# Mutating a nanobody against a Tremellales cytoplasmic protein

A phenylalanine on one of the target's helices stood out at the binding site, lying where the nanobody's framework met its first and second binding loops. The target was a cytoplasmic protein from Tremellales, or possibly one domain of it. All structures and outcomes here were predicted by computer, and none was tested experimentally.

Target sequence: MPPQSALIIGASRGLGLALVKHYASTIPPSNVYATVRGHVSSDTFPKGVNVIQDIDLSKEDCGKKIVNGLQGAAVQIVVYVAGVLKPESLEKLDWEGQVLMYKVCSIAPVFVIKELLFASSLSPDAKIALLTSEGGSIALRTEAEGGGMFGHHGSKAAGNMVGHLLSYDLKQRGIPIAMIHPGFLKTEMTKNAGFEPFYDQFGAITPDEAAKPFADFVNQLEPSQSGKHWAPLGGKGIGNAEEVLGKEAANKSGPLEIPW

Starting nanobody: QVQLVESGGGLVQAGGSLRLSCAASGINFSNYIMGWYRQAPGKERELVAGIYSSGSKTYYADSVKGRFTISRDNAKNTVYLQMNSLKPEDTAVYYCAAFNRYFADENYWGQGTQVTVSS

Modelled complex:
Amino acid sequence: MPPQSALIIGASRGLGLALVKHYASTIPPSNVYATVRGHVSSDTFPKGVNVIQDIDLSKEDCGKKIVNGLQGAAVQIVVYVAGVLKPESLEKLDWEGQVLMYKVCSIAPVFVIKELLFASSLSPDAKIALLTSEGGSIALRTEAEGGGMFGHHGSKAAGNMVGHLLSYDLKQRGIPIAMIHPGFLKTEMTKNAGFEPFYDQFGAITPDEAAKPFADFVNQLEPSQSGKHWAPLGGKGIGNAEEVLGKEAANKSGPLEIPW
Amino acid sequence: QVQLVESGGGLVQAGGSLRLSCAASGINFSNYIMGWYRQAPGKERELVAGIYSSGSKTYYADSVKGRFTISRDNAKNTVYLQMNSLKPEDTAVYYCAAFNRYFADENYWGQGTQVTVSS
């Protein structure tokens, strides 16, 4: 059955924006809610989408503000797609950047889900997705992949852990939660640099192309899939999937469970 | 400060070989996908070959497949392009490029090295 409502948290650009556009094309836009950190122009989202502005996911009260912005609505699909990406190496660490990444990627999701649950903002058949990354899989972090990226990979691994733990707290309520690697996403910057043929070789896709398989996976999420780390596009968006998981698993059609 | 420094260019007769090197500093080399681009006079810059951060996968433009080999040595922070059976059409400035696989807008370019293939 198709979903009746959706809340996209972290929706101002990229995959978040693409997911809002996708859901607004498949359900009435008045049943689609999108959070943004500040303000967006009136033509950013499809007409009729409910925009919840001024949601700073680095602040403890973000969940309460999201609930207030829902104005008593209950939603079926919740996608937490917010993230912060900052490069790091051992030679150039960023303390405040790391703290921000952990707040947004692993701390706030717990507080947001708690507020949604206890405010009855989740419909009885709700399904939850947390955007993480294959970068947060320890098993995929081999010597050949190298070090660095402490804040990004660390906060995504922490997101995987808290989502896993939340799956136990949500089980008695029948609400599945999945941690999702959306694929290898390309941007206008990769296109402008002339890098697209190389990225295409590794199965890179646009946020608009990623939105449908991401949404299809979340819409059909079952209890047996809850609390696990998933790649809806399989191994295509994971550069070392063959080396770590084997050729059969890496090339299987359909969603792939990513190891911790 | 990030630096990509190409070497190994020069003048070579058709049918000959050259090996280009690109030494990287100021980045965590293992986190970067490396590429070789070229730009001939009056033409747009084109991707010639690419190699994944681990070295496990490679890409070659059709025009060089079977003749060029990209490789990398992560212990030396260096990417190589072995160019065999060179043709006058391979004449170009060759650029080394580095791209972070998680932050698509973080990329770096070398200064380029001239390769000239005489007939």
């Amino acid at each position: 059955m198709p979903p009746q409502s959706a809340l996209i948290i972290g929706a101002s650009r990229g995959l978040g924006l693409a997911l809002v556009k996708h859901y607004a094309s498949t359900i009435p836009p008045s049943n689609v809610y999108a959070t943004v950190r500040g303000h967006v122009s009136s033509d950013t989202f499809p007409k009729g989408v409910n925009v919840i502005q001024d949601i700073d996911l680095s602040k403890e009260d973000c969940g309460k503000k999201i609930v207030n912005g829902l104005q008593g609505a209950a939603v079926q699909i919740v996608v937490y797609v917010a993230g912060v990406l900052k490069p790091e190496s051992l030679e150039k660490l960023d303390w405040e950047g790391q703290v921000l990444m952990y707040k947004v990627c692993s701390i706030a999701p717990v507080f947001v889900i708690k507020e949604l649950l206890f405010a009855s903002s989740l419909s009885p058949d709700a399904k939850i997705a947390l955007l993480t990354s294959e970068g947060g899989s320890i098993a995929l972090r081999t010597e050949a992949e190298g070090g660095g990226m402490f804040g990004h990979h660390g906060s995504k691994a922490a997101g995987n852990m808290v989502g896993h733990l939340l799956s136990y707290d949500l089980k008695q309520r029948g609400i599945p939660i999945a941690m999702i690697h959306p694929g290898f996403l390309k941007t206008e910057m990769t296109k402008n640099a002339g890098f697209e043929p190389f990225y295409d070789q590794f199965g890179a896709i646009t946020p608009d192309e990623a939105a449908k398989p991401f949404a299809d996976f979340v819409n059909q999420l079952e209890p047996s899939q809850s609390g696990k780390h998933w790649a809806p596009l399989g191994g295509k968006g994971i550069g070392n999937a063959e080396e770590v998981l084997g050729k059969e698993a890496a090339n299987k059609s359909g969603p792939l469970e990513i190891p911790w | 400060q990030v630096q990509l420094v190409e070497s190994g260019g020069g003048l070579v007769q058709a049918g000959g070989s050259l090996r280009l090197s690109c030494a990287a500093s100021g980045i965590n080399f293992s986190n970067y996908i490396m590429g070789w681009y070229r730009q001939a006079p009056g033409k747009e810059r084109e991707l010639v070959a690419g190699i994944y951060s681990s070295g496990s996968k490679t890409y070659y433009a059709d025009s060089v497949k079977g003749r060029f080999t990209i490789s990398r040595d992560n212990a030396k922070n260096t990417v190589y392009l072995q160019m065999n059976s060179l043709k006058p059409e391979d004449t170009a400035v060759y650029y080394c490029a580095a791209f972070n696989r998680y932050f698509a807008d973080e990329n770096y370019w070398g200064q380029g090295t001239q390769v000239t293939v005489s007939s």

That phenylalanine, target F198, initially lay against binder I33, L47 and Y59. Residues are numbered sequentially along each chain, not by an antibody scheme. Every mutation was in the binder, and each step was compared with the working design, the best so far.

## 1. S53G + T58G

With S53G + T58G, the modelled interface deteriorated sharply. In CDR2, S53 had only grazed target A144 and E145, and T58 target Q201. The variant could not be placed with confidence and was dropped. Such light contacts hardly explained the loss, though the glycines may have loosened the loop.

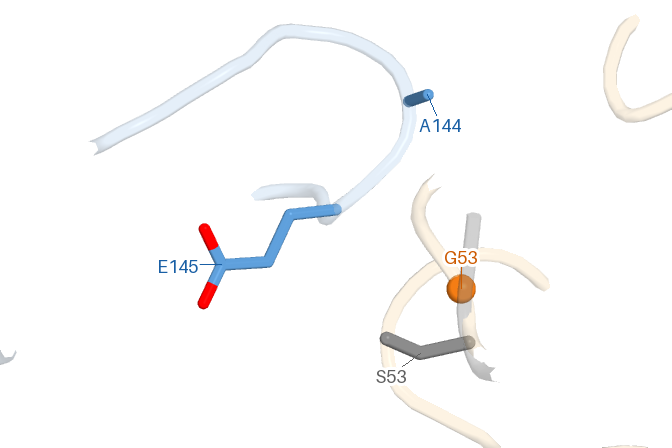
S53G near target A144 and E145, with the old side chain gray, the new one orange and target residues blue. The close-ups each come from a single predicted structure, whose polar contacts are dashed; the discussion ignores those that don't recur across predictions.

## 2. F99L + N107Y

F99L + N107Y had a positive predicted effect. In CDR3, F99 had rested on target F195, whereas leucine also reached F198 and Y199. N107 had lacked a steady partner, but tyrosine lay against target A193 and F195. A flexible leucine and an added ring plausibly covered this hydrophobic patch better. Both entered the working design.

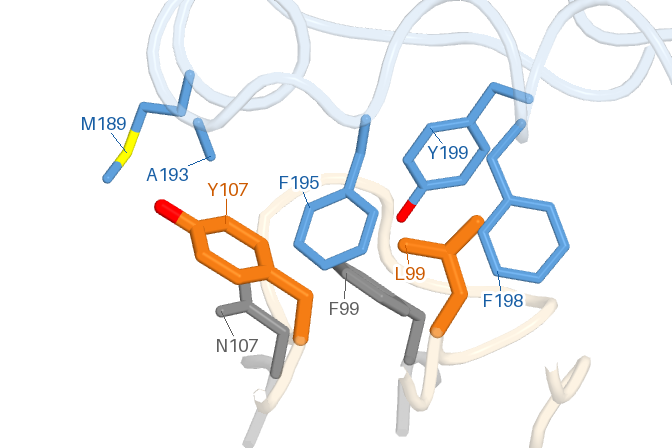
F99L and N107Y with target M189, A193, F195, F198 and Y199.

## 3. N28F + S30N

The modelled interface improved with N28F + S30N. In CDR1, position 28 traded a hydrogen bond to the backbone of target G147 for packing across S89 and G146 to G148. Glycines leave their backbone exposed, which may suit a flat ring. N30 settled against target E145, which S30 had only skimmed, and binder Y52 and S53 gained hydrogen bonds to that glutamate. The pair was kept.

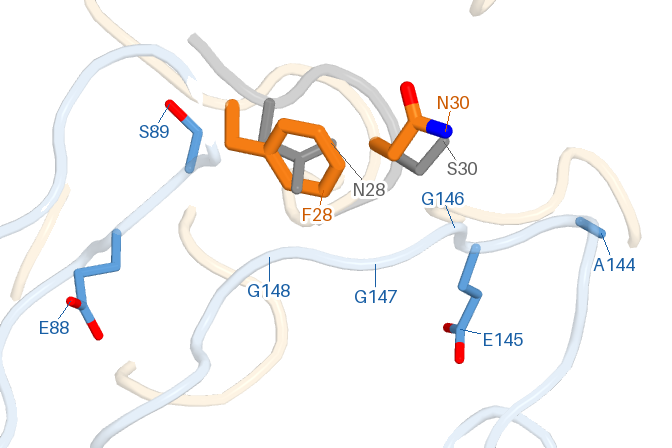
N28F and S30N beside target E88, S89 and A144 to G148.

## 4. F103I + Y108F

F103I + Y108F left the modelled interface essentially unchanged. Isoleucine kept the CDR3 contact with target L85 and added P87, while either ring at 108 scarcely met target F195. Binder Y52 and S53 lost their hydrogen bonds to target E145, perhaps offsetting the new packing. The working design stayed as it was.

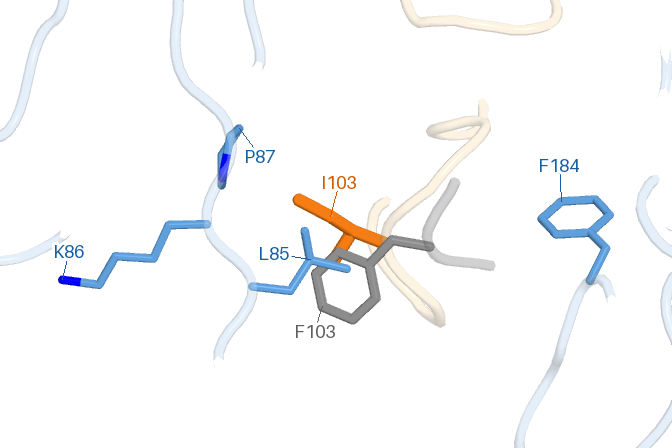
F103I with target L85, K86, P87 and F184.

## 5. Y59W + A97G

For Y59W + A97G, the predicted effect was strongly negative. Tryptophan in CDR2 kept the tyrosine's contact with target Q201, added a hydrogen bond to it and reached P197. In CDR3, glycine removed the methyl group that had rested on target F195, and binder I33 also lost target F202. Thinner hydrophobic packing may have outweighed the gains. Neither mutation was retained.

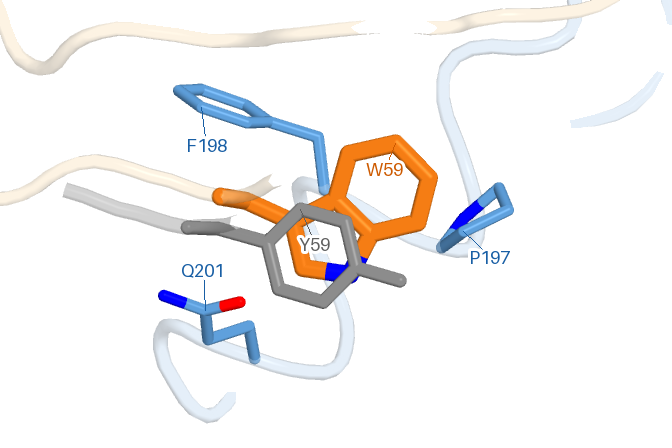
Y59W beside target P197, F198 and Q201.

## 6. N30F + I33H

The modelled interface deteriorated after N30F + I33H. F30 stayed on target E145 and added G146, but binder Y52 and S53 lost their hydrogen bonds to E145. Also in CDR1, I33 had nestled against target F184, F198 and F202, whereas histidine kept only F202. A polar ring probably suited this oily cluster less well. The variant was set aside.

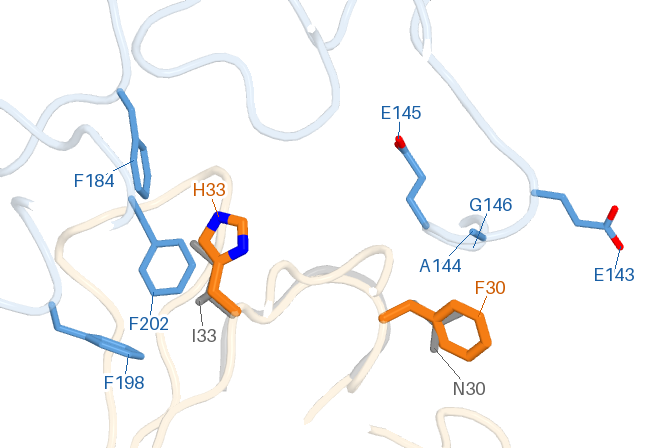
N30F and I33H with target E143 to G146, F184, F198 and F202.

## 7. A98I + D105L

A98I + D105L had a large negative predicted effect. In CDR3, A98 had made only glancing contact with target F195. D105 had lain against target K186 and T187, hydrogen-bonding to the latter's backbone. Leucine cannot form that side-chain bond, and isoleucine may have crowded the loop's base. With no reliable pose to inspect, both explanations remained tentative, and the pair was discarded.

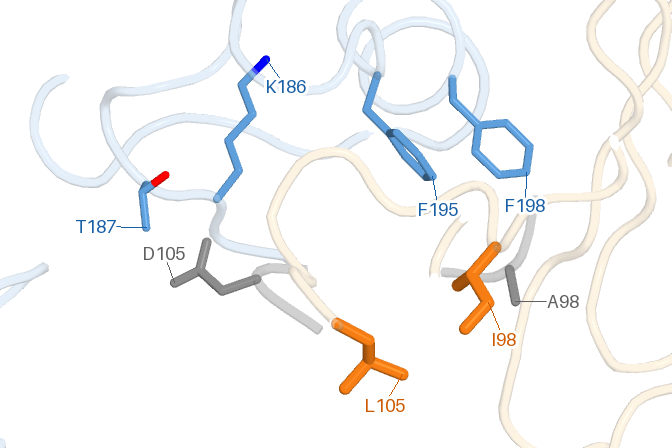
D105L and A98I laid onto the earlier design's pose, with target K186, T187, F195 and F198.

## 8. I33M + Y52I + Y108K

I33M + Y52I + Y108K made the modelled interface deteriorate markedly. Methionine held target F198 but lost F184 and F202. In CDR2, Y52 had hydrogen-bonded to target E145 and lain against F202, G239 and N240. Isoleucine, shorter and lacking a hydroxyl, kept only F202. K108 lost even the tyrosine's faint contact with target F195. Reduced coverage at 33 and 52 seemed the likeliest cause, and nothing was carried forward.

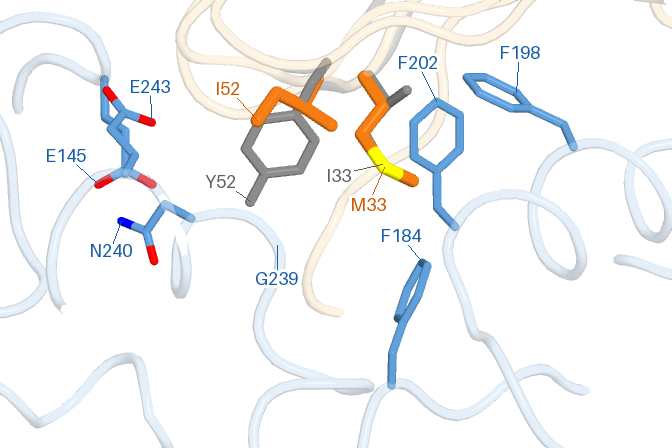
Y52I and I33M with target E145, F184, F198, F202, G239, N240 and E243.

## 9. S53T + Y102W + F103I

The predicted effect of S53T + Y102W + F103I was positive. In CDR3, tryptophan gave up the tyrosine's hydrogen bond to target R141 but still packed against R141, M149 and H153, adding E134 and G135. I103 extended its reach from target L85 to K86, P87 and M149. T53 lacked the serine's hydrogen bond to target E145 in this model. Since F103I had brought no net gain in step 4's pairing, the broader ring at 102 was a plausible but unproven source of the improvement. All three were adopted.

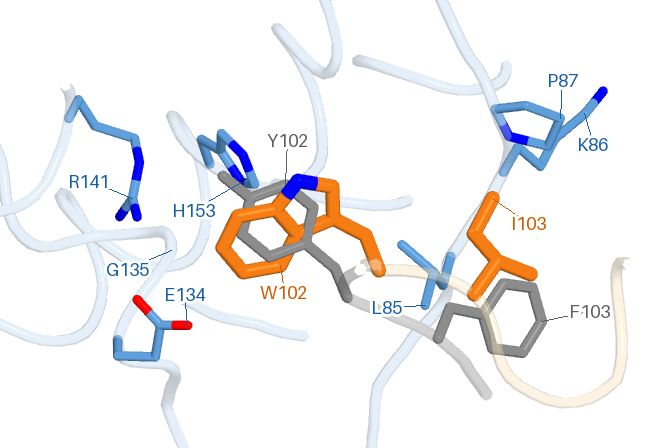
Y102W and F103I with target L85 to P87, E134, G135, R141 and H153.

## 10. S54K + A98I

Under S54K + A98I, the modelled interface deteriorated severely. Lysine in CDR2 kept the serine's contact with target A144 and formed a salt bridge with E243, while binder S56 lost its hydrogen bond to E243. I98 found no steady partner where alanine had brushed target F195 and F198. As in step 7, bulk at 98 may have disturbed the loop's base. The working design was left unchanged.

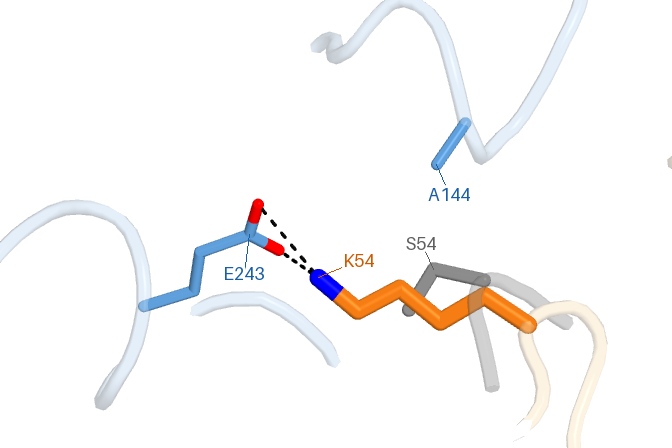
S54K with target A144 and E243.

## 11. G50D + A98L + L99Y

G50D + A98L + L99Y gave a strongly negative predicted effect. G50 in CDR2 had sat at the edge of target F198 and F202, and A98 near F195 and F198. L99 had fitted against target F195, F198 and Y199. No trustworthy pose emerged, but a charge and bulkier side chains beside this aromatic cluster could each have spoiled the fit. The set was rejected.

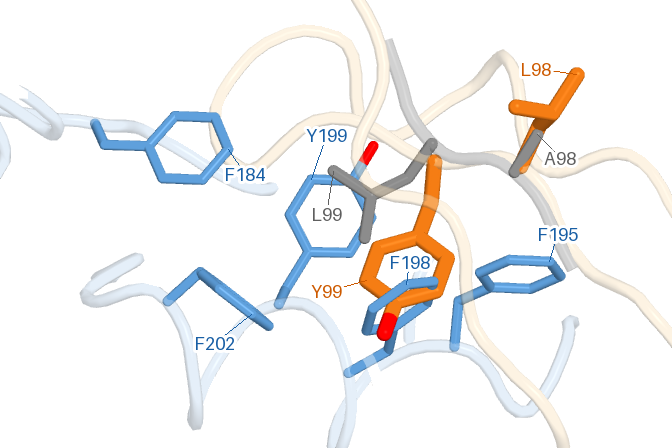
L99Y and A98L laid onto the earlier design's pose, with target F184, F195, F198, Y199 and F202.

## 12. S54G + A104P + Y108F

S54G + A104P + Y108F improved the modelled interface. Glycine gave up the serine's packing on target A144. Like the residues they replaced, P104 only skirted target L185 and T187, and F108 target F195. Binder S56 exchanged its hydrogen bond to target E243 for packing on N240 and E243. These contacts did not clearly explain the gain, although proline may have stiffened CDR3. The variant became the working design.

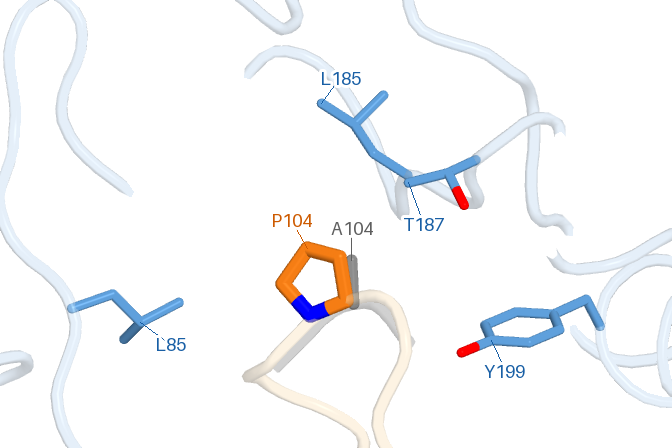
A104P near target L85, L185, T187 and Y199.

## 13. F28T + N30G + Y107L

With F28T + N30G + Y107L, the predicted effect was negative. T28 still met the target's glycine loop but lost S89 and G148. G30 lost the asparagine's packing and hydrogen bond to the backbone of target E145. Y107 had bonded to the backbone of target M189 and covered A193, F195 and Y199, whereas leucine merely brushed F195. Each smaller residue gave up contact, so any could have contributed. None was kept.

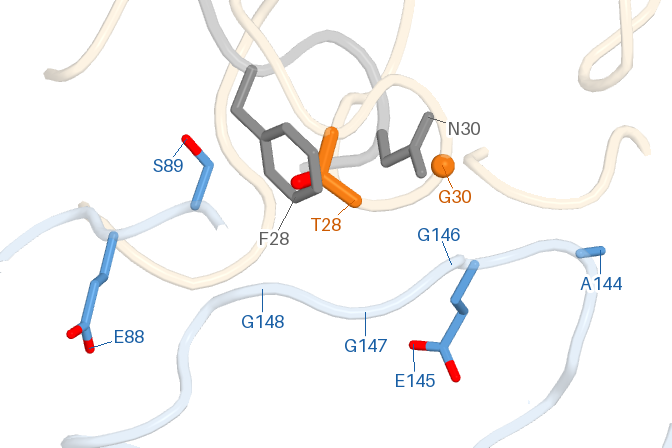
F28T and N30G beside target E88, S89 and A144 to G148.

## 14. Y59R + D105E

Y59R + D105E caused the modelled interface to deteriorate. Arginine touched target Q201 and F202, as tyrosine had. Glutamate preserved the aspartate's hydrogen bond to target T187 and added contact with M189. The mutated sites offered no clear explanation, though elsewhere binder L99 lost target F195 and S56 lost target N240. The pair was not adopted.

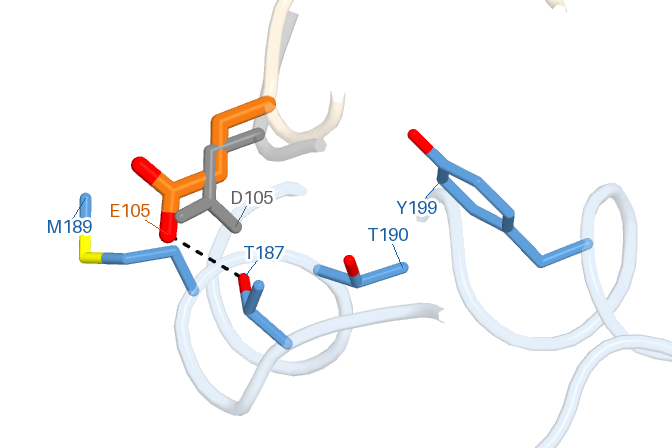
D105E with target T187, M189, T190 and Y199.

## The resulting design

The best design came from step 12 and combined the mutations of steps 2, 3, 9 and 12. Its modelled interface was confident and far better than the starting one.

Final nanobody: QVQLVESGGGLVQAGGSLRLSCAASGIFFNNYIMGWYRQAPGKERELVAGIYTGGSKTYYADSVKGRFTISRDNAKNTVYLQMNSLKPEDTAVYYCAALNRWIPDEYFWGQGTQVTVSS

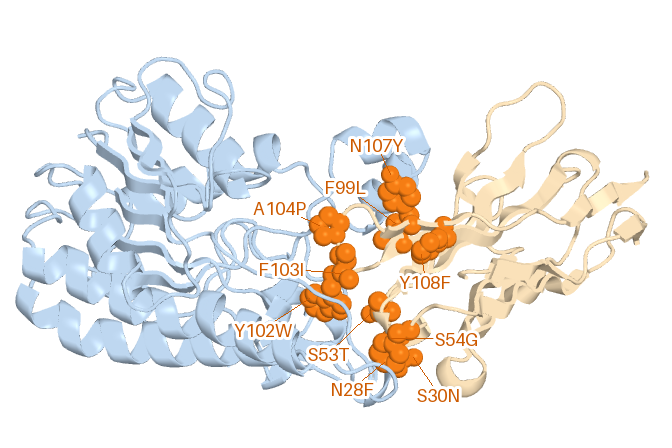
The whole final complex, with the target pale blue, the binder pale orange and side chains differing from the start as orange spheres.

## What this target wants

Because mutations were always made in groups, preferences at single positions remain inferences. The predictions favored close hydrophobic cover of target F184, F195, F198, Y199 and F202. Aliphatic I33 and L99, small A97, and tyrosines at 52, 59 and 107 supplied it in the binder.

Around that core, they favored a flat ring at binder 28 against the target's glycine loop, tryptophan at 102 against target R141, M149 and H153, and a hydrophobic residue at 103 against target L85 and P87. Polar contacts completed the final model: binder N30 and T53 hydrogen-bonded to target E145, binder R101 formed salt bridges with target E134 and E145, and binder D105 bonded to target T187.

The predictions disfavored variants that enlarged binder A98, put a charge at 50, replaced I33, Y59 or D105, or shrank F28, Y52, A97 or Y107. A new salt bridge or hydrogen bond did not by itself ensure a better modelled interface.